Mutational analysis of a minibinder designed against GlmU

Target, bifunctional protein GlmU from Alphaproteobacteria (possibly a single domain): MPDAVMLFAAGFGTRMGALTIDRPKPLIKVAGRALLDHALDLTRGIPTRVVNAHYHADQIVAHLHGTDVRVSVEQPEILDTGGGLRNALPLLGTVPVYTLNTDAIWKGPNPLDLLRAAWRPDQMDALLLCVPLERAIGRQGGGDFSLDAEGRLHRGGDLVYSGAQILRTEGLAQIPDPVFSLNRLWNAQADKGRLYGLPYPGQWCDVGRPEGIALAERMLDV

Starting minibinder, 64 residues: MRLPVYRVRFYAEDPQGNLRLLAVANAEGDPDFDDFAERVRRFYEGLYLRNRGETFRAELERIR

Structure prediction before any mutation:
Amino acid sequence: MPDAVMLFAAGFGTRMGALTIDRPKPLIKVAGRALLDHALDLTRGIPTRVVNAHYHADQIVAHLHGTDVRVSVEQPEILDTGGGLRNALPLLGTVPVYTLNTDAIWKGPNPLDLLRAAWRPDQMDALLLCVPLERAIGRQGGGDFSLDAEGRLHRGGDLVYSGAQILRTEGLAQIPDPVFSLNRLWNAQADKGRLYGLPYPGQWCDVGRPEGIALAERMLDV
Amino acid sequence: MRLPVYRVRFYAEDPQGNLRLLAVANAEGDPDFDDFAERVRRFYEGLYLRNRGETFRAELERIR
Repeated sequence: MPDAVMLFAAGFGTRMGALTIDRPKPLIKVAGRALLDHALDLTRGIPTRVVNAHYHADQIVAHLHGTDVRVSVEQPEILDTGGGLRNALPLLGTVPVYTLNTDAIWKGPNPLDLLRAAWRPDQMDALLLCVPLERAIGRQGGGDFSLDAEGRLHRGGDLVYSGAQILRTEGLAQIPDPVFSLNRLWNAQADKGRLYGLPYPGQWCDVGRPEGIALAERMLDV
Repeated sequence: MRLPVYRVRFYAEDPQGNLRLLAVANAEGDPDFDDFAERVRRFYEGLYLRNRGETFRAELERIR
């Protein structure tokens, strides 16, 4: 069982328009609670929790004051998901880790519990929780992946990556660039047949744009 | 027996004395001898700070 989770909170949130002029997107409220707090609720019981920060990092640090949540600050520039995760490794401590995006709202089974139950370390370097595109509330654009008969992910298709995964991080050291997305690591893992997917049976809403707030609140029945 | 707990702010200091925040975490006991704090120090010194002429600094606030 992973003992650590990385929560991604460093982005500029540009697609939120005016809502992110003076605050980072993870501090925007849905149903009266910050997106970051919705995500942190899913991580209860995990002993090591790390949030990365860049845009308005002081507000993320202040929001987490009085908690045991660790913060990885990315300065002077944002490192993207892969670079950010590698920069957070000393705070995370162990392998594998959960990672969890902070821009989605979930209703149903806890995504991290589902990942833990399905994790097979002898077969997998990563297990990505995915949502079928037709059920991906608030998602614009196409899907990210398809599943084969053995449960492995391939690029292209009608599954959307939900933002929740279990991930082995050793491959991050092999990437020479300081700024890069997790796609670099996933591609290498997929080439070895070790990138797996799991469909999420509950409800999921992308809060990447302002209209996602109302969609998520309707999904939660508030 | 309870060890003291500190909120620790970890910084890079450049040759001009400017600080940039790297991380925030809680540490138990003496932070200079804490295995976690030493692991954080080695990571930053090995990958970033030495190559940029920067040094590692920590500021501690006792919180318990």

The modelled site centred on the target strand running from R70 to V73, flanked by V61, H65 and T67 on one side and the helical residues N87, P90 and L91 on the other. Binder strand 2 paired with this strand through backbone hydrogen bonds, from L22 to target V73 and from V24 to target V71. From binder helix 1, F36 lay against target R70 and L91, and F43 against target N87 and P90.

All structures and binding outcomes below were computed, and no affinity measurement supports them. Each mutant was built from and compared with the template, meaning the best design at that point.

1. R7->Y, Q16->D, A27->V and F43->Y together gave a likely better binder than the starting template. Binder Y43 kept the contact with target P90 and gained a hydrogen bond to the backbone of R86, although packing against N87 lapsed. Binder R39 newly bonded to the backbone of target P90, while approaching the like-charged R70. On strand 1, Y7 rested against target H65 without the hydrogen bond that arginine had made; positions 16 and 27 had no persistent target contact before or after. Tyrosine at 43 plausibly helped by combining a ring with a hydrogen-bond donor, but its contribution was not isolated. All four mutations were carried forward.

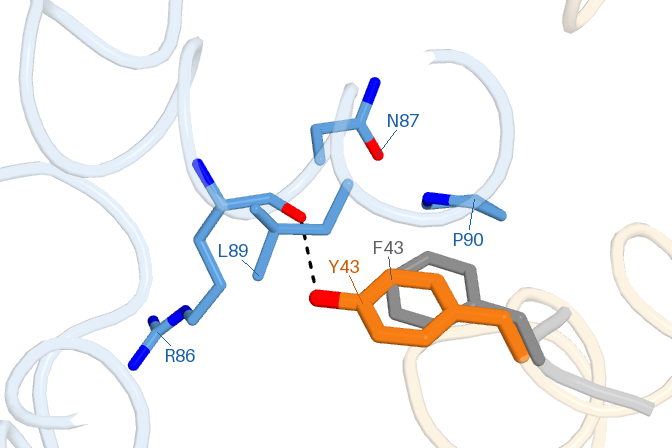
Binder F43->Y beside target R86, N87, L89 and P90, with the old side chain in gray, the new in orange and target residues in blue. The close-ups each come from a single predicted structure, whose polar contacts are dashed; only those that persist from model to model count as bonds in the text.

2. Benchmarked against the template, the F36->Y mutant ranked far lower for predicted binding. Both rings lay against target R70 and L91, so the contacts alone did not explain the drop. The added hydroxyl may have been shielded from water without finding a hydrogen-bond partner.

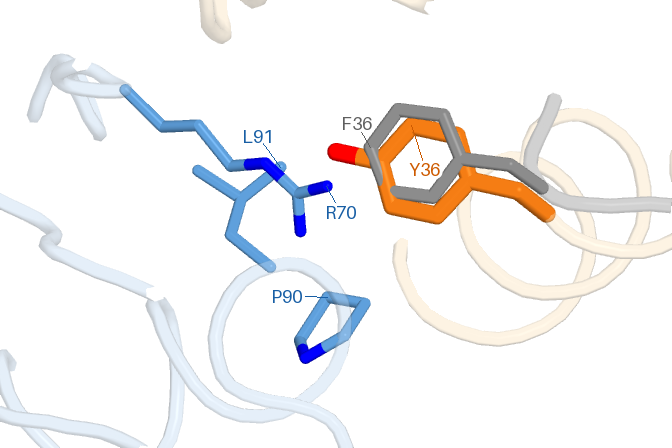
Binder F36->Y beside target R70, P90 and L91.

3. Were the binder to take on Y7->P, F36->Y, L47->A and R52->Q, the predicted result would be a large loss of binding. The mutant could not be placed reliably on the target. In the template, Y7 met target H65, R52 grazed target P76 and L47 had no lasting contact. F36->Y had already been unfavorable alone, and proline, which lacks a backbone NH, may also have disrupted strand 1.

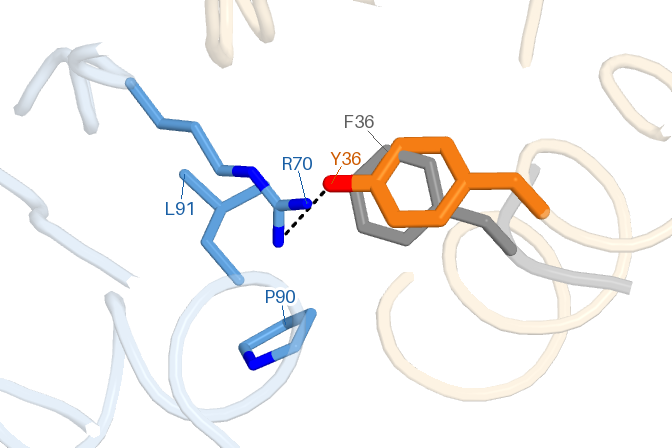
The F36->Y mutation of this mutant, with target R70, P90 and L91.

4. F10->A, P31->E, G46->A and E59->D produced what was likely a much poorer binder than the template. These positions, in strand 1, a loop, helix 1 and strand 3 respectively, made no sustained target contact in either design, leaving the result unexplained by the interface. An effect on the binder's own fold, such as lost packing around F10, was one possibility.

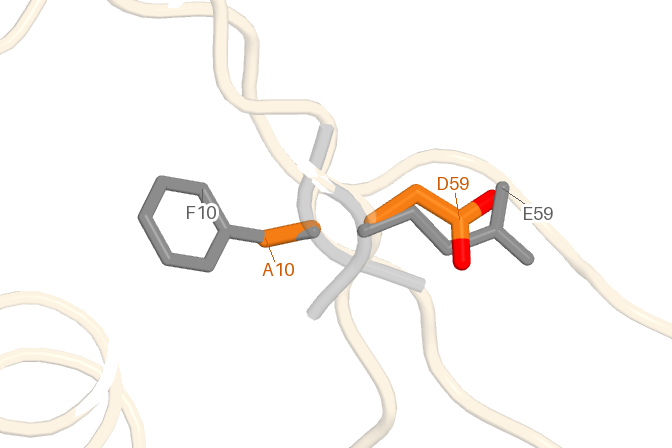
Binder F10->A and E59->D, with no target residue near enough to be drawn.

5. Set against the template, the Y44->D mutant ranked lower for predicted binding. From helix 1, Y44 had hydrogen-bonded to the backbone of target N87, whereas D44 only brushed that residue. Aspartate probably lacked the reach, and its charged carboxylate could not donate a hydrogen bond as a tyrosine hydroxyl can.

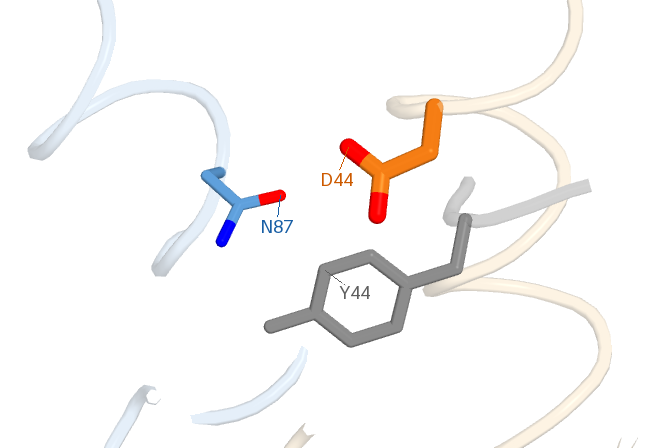
Binder Y44->D beside target N87, with the old binder laid onto the new pose.

6. Introducing L21->M, N26->S, V40->A and Y43->L was predicted to cause a large loss of binding. On strand 2, M21 still met target V73 and S26 still bonded to the backbone of target T67. On helix 1, L43 remained against target P90 but lost the bond to R86, and A40 gave up a marginal contact with target L91. Binder R39 lost its bond to target P90 and its proximity to R70, while binder L47 settled against P90. This suggested a less favorable seating of the helix, though no single mutation could be blamed.

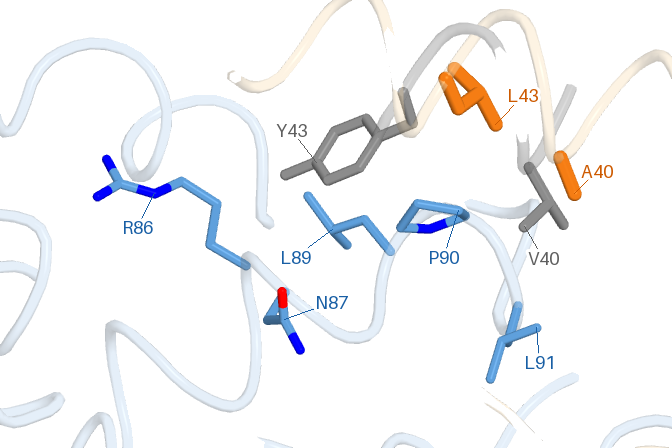
Binder Y43->L and V40->A with target R86, N87, L89, P90 and L91.

7. With V24->D, F36->D, Y44->V and R52->K, the design was likely a far poorer binder than the template. No dependable model of the complex emerged. Binder V24 had nestled against target V61 and V71, and F36 against R70 and L91, so both aspartates would presumably have paid a penalty for burying charge beside nonpolar groups. Binder V44 also lacked a hydroxyl to bond with target N87, while K52 conserved the charge at a peripheral position.

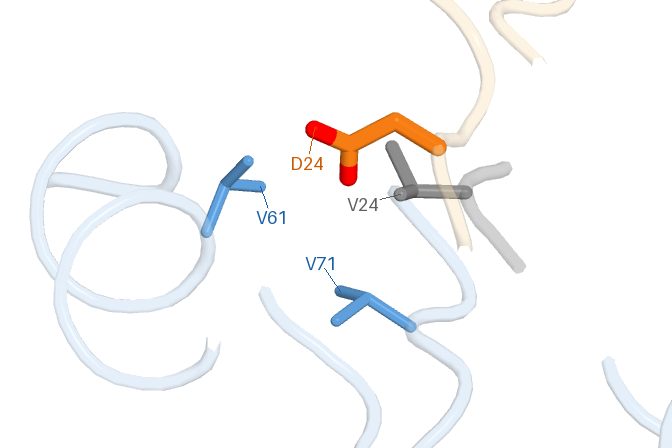
Binder V24->D with target V61 and V71, the mutant laid onto the template's pose.

8. Compared with the template, the Y43->S mutant ranked lower for computed binding. Serine still contacted target P90, but the hydrogen bond to the R86 backbone disappeared. Binder R39 again lost its bond to target P90 and its closeness to R70. This single mutation supported the inference that a hydroxyl was insufficient here without the ring's length and surface.

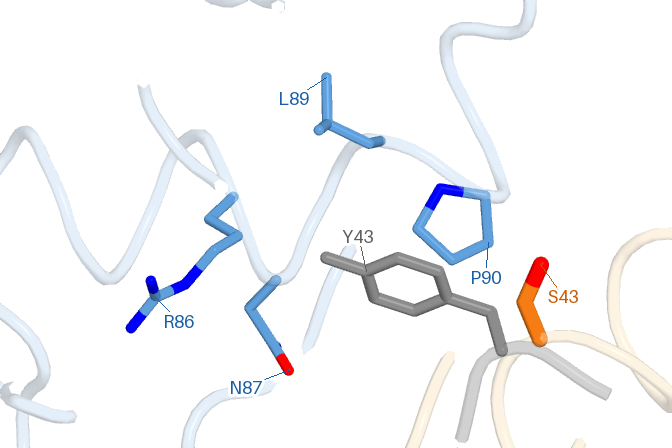
Binder Y43->S with target R86, N87, L89 and P90.

9. Were the binder to adopt Y48->W, the expected result would be little or no change in binding. On helix 1, Y48 had only skimmed target N87; the larger W48 hydrogen-bonded to it and reached target L79 and P178. The added contacts brought no evident benefit, perhaps because accommodating the indole carried an offsetting cost.

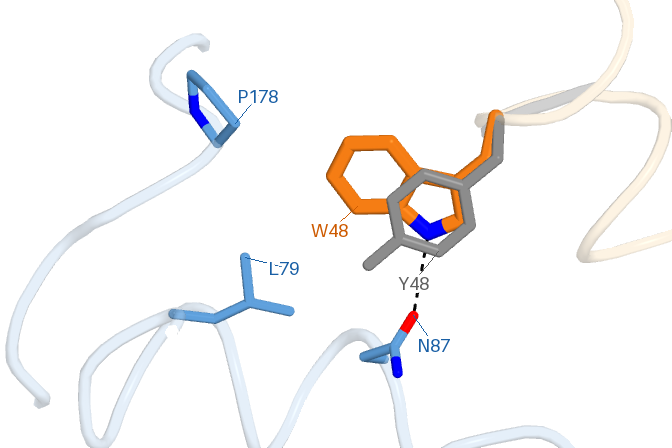
Binder Y48->W with target L79, N87 and P178.

10. F36->Q yielded a binder predicted to be much poorer than the template. Glutamine lost contact with target L91 and scarcely reached R70. Together with F36->Y, this suggested that the surface formed by the leucine and the arginine's aliphatic stem preferred a large, wholly nonpolar partner.

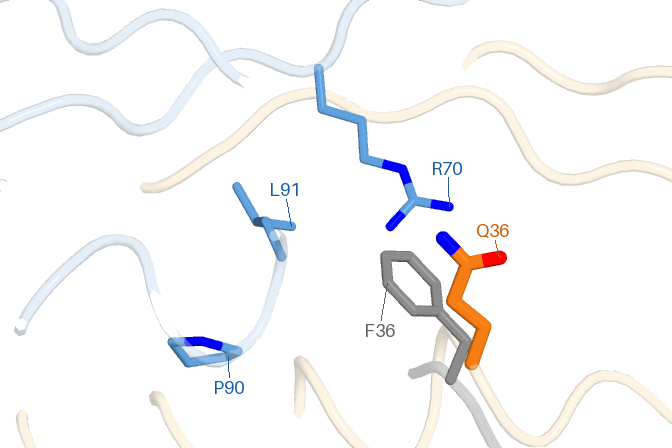
Binder F36->Q with target R70, P90 and L91.

11. Benchmarked against the template, the A37->L mutant ranked higher for predicted binding. Neither side chain engaged the target persistently, so direct contacts did not account for the gain. Leucine may have steadied helix 1 within the binder, next to F36. The mutation was incorporated into the template.

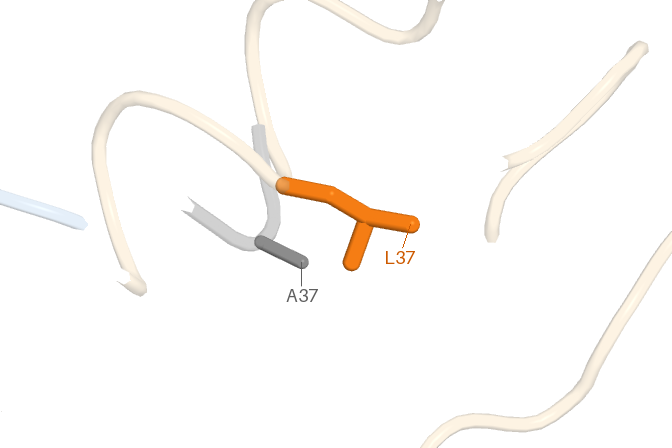
Binder A37->L, with no target residue close enough to be drawn.

12. Adding L21->M, L22->V, A25->S and Y43->N was expected to bring a large loss of binding. Contacts changed little: M21 still met target V73, V22 retained the backbone pairing with it, and S25 stayed against target R70 while adding a hydrogen bond. Binder N43 contacted target P90, as did Y43, which showed no bond to R86 in this template. Losing the ring was a plausible cause, consistent with Y43->S, but could not be separated from the strand 2 mutations.

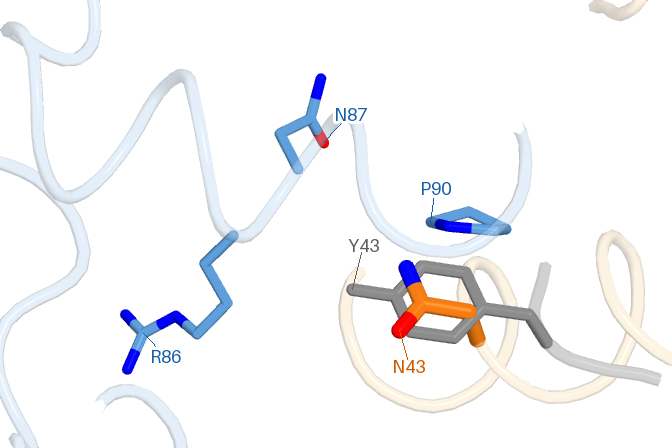
Binder Y43->N with target R86, N87 and P90.

13. Y7->T, L22->I, F36->T and V40->D likely made a far poorer binder than the template. Its position on the target was too uncertain to assign contacts. The mutations removed the rings facing target H65, R70 and L91, and put a charge where V40 had rested against target P90. Either change could have outweighed L22->I, a conservative substitution at a residue that bonded through its backbone.

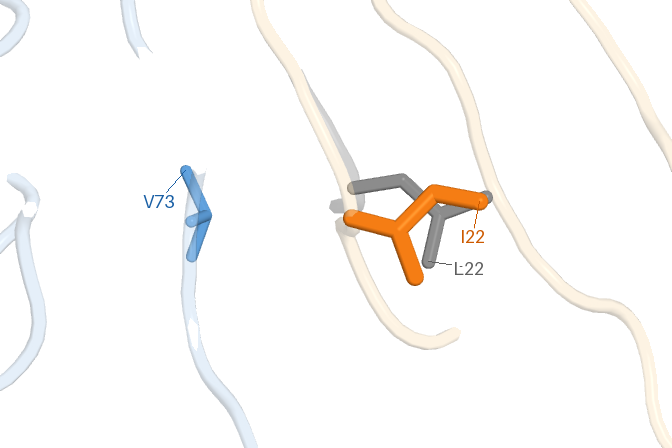
Binder L22->I beside target V73.

14. Relative to the template, the N26->Q mutant ranked about equally for predicted binding. On strand 2, the longer glutamine lost the hydrogen bond to the backbone of target T67 and made only glancing contact with G66 and T67. That bond therefore appeared to contribute little, possibly because water competed for it.

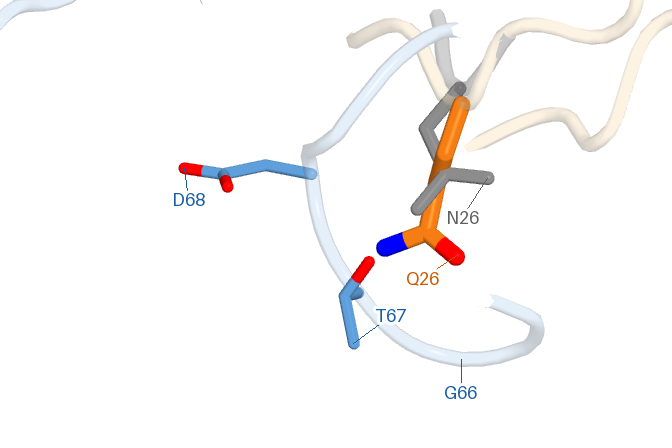
Binder N26->Q with target G66, T67 and D68.

15. Were the binder to take on Y48->F, the predicted result would be an improvement in binding. Y48 had lightly touched target N87, and F48 had no persistent target contact, so the interface offered no clear explanation. Removing the hydroxyl may have suited the local packing of helix 1. The mutation was retained.

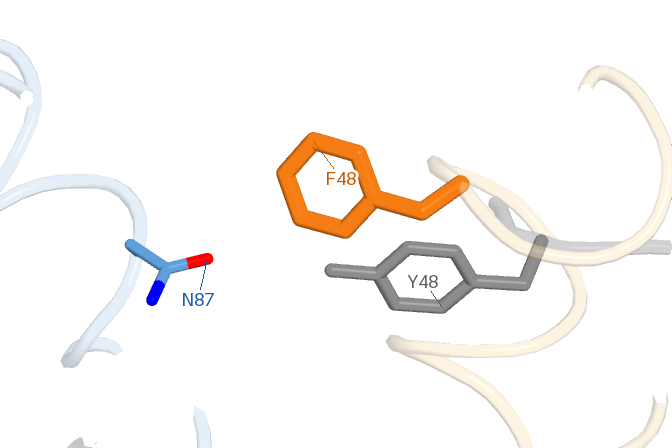
Binder Y48->F beside target N87.

Mutant 15 was the best design overall and ranked far above the start for predicted binding, with a confidently modelled interface. It carried R7->Y, Q16->D, A27->V, A37->L, F43->Y and Y48->F.

Final minibinder: MRLPVYYVRFYAEDPDGNLRLLAVANVEGDPDFDDFLERVRRYYEGLFLRNRGETFRAELERIR

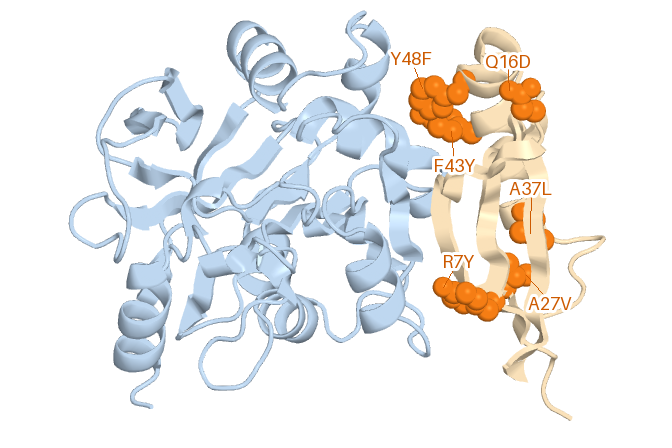
The final complex, with the target in pale blue, the binder in pale orange and side chains that differ from the start as orange spheres.

Overall, the predictions favored a binder whose strand 2 paired with target V71 and V73 through the backbones of V24 and L22, with nonpolar side chains at 21, 23 and 24 covering target V73, L91, V61 and V71. Around this strand, binder Y7 met target H65, A25 met R70 and R20 bonded to the Q75 backbone, while position 26 accepted either amide. On helix 1, the predictions favored phenylalanine at 36 against target R70 and L91, and tyrosine at 43 over target P90, within reach of the R86 backbone. Tyrosine was preferred to aspartate at 44, and leucine at 37 and phenylalanine at 48 were favored without lasting target contact. The changes to avoid were polar groups at 36, even a single hydroxyl, and small polar residues at 43. Less certainly, since they occurred only in combinations, the predictions also disfavored charge at 24 or 40, proline in strand 1 and truncation of F10.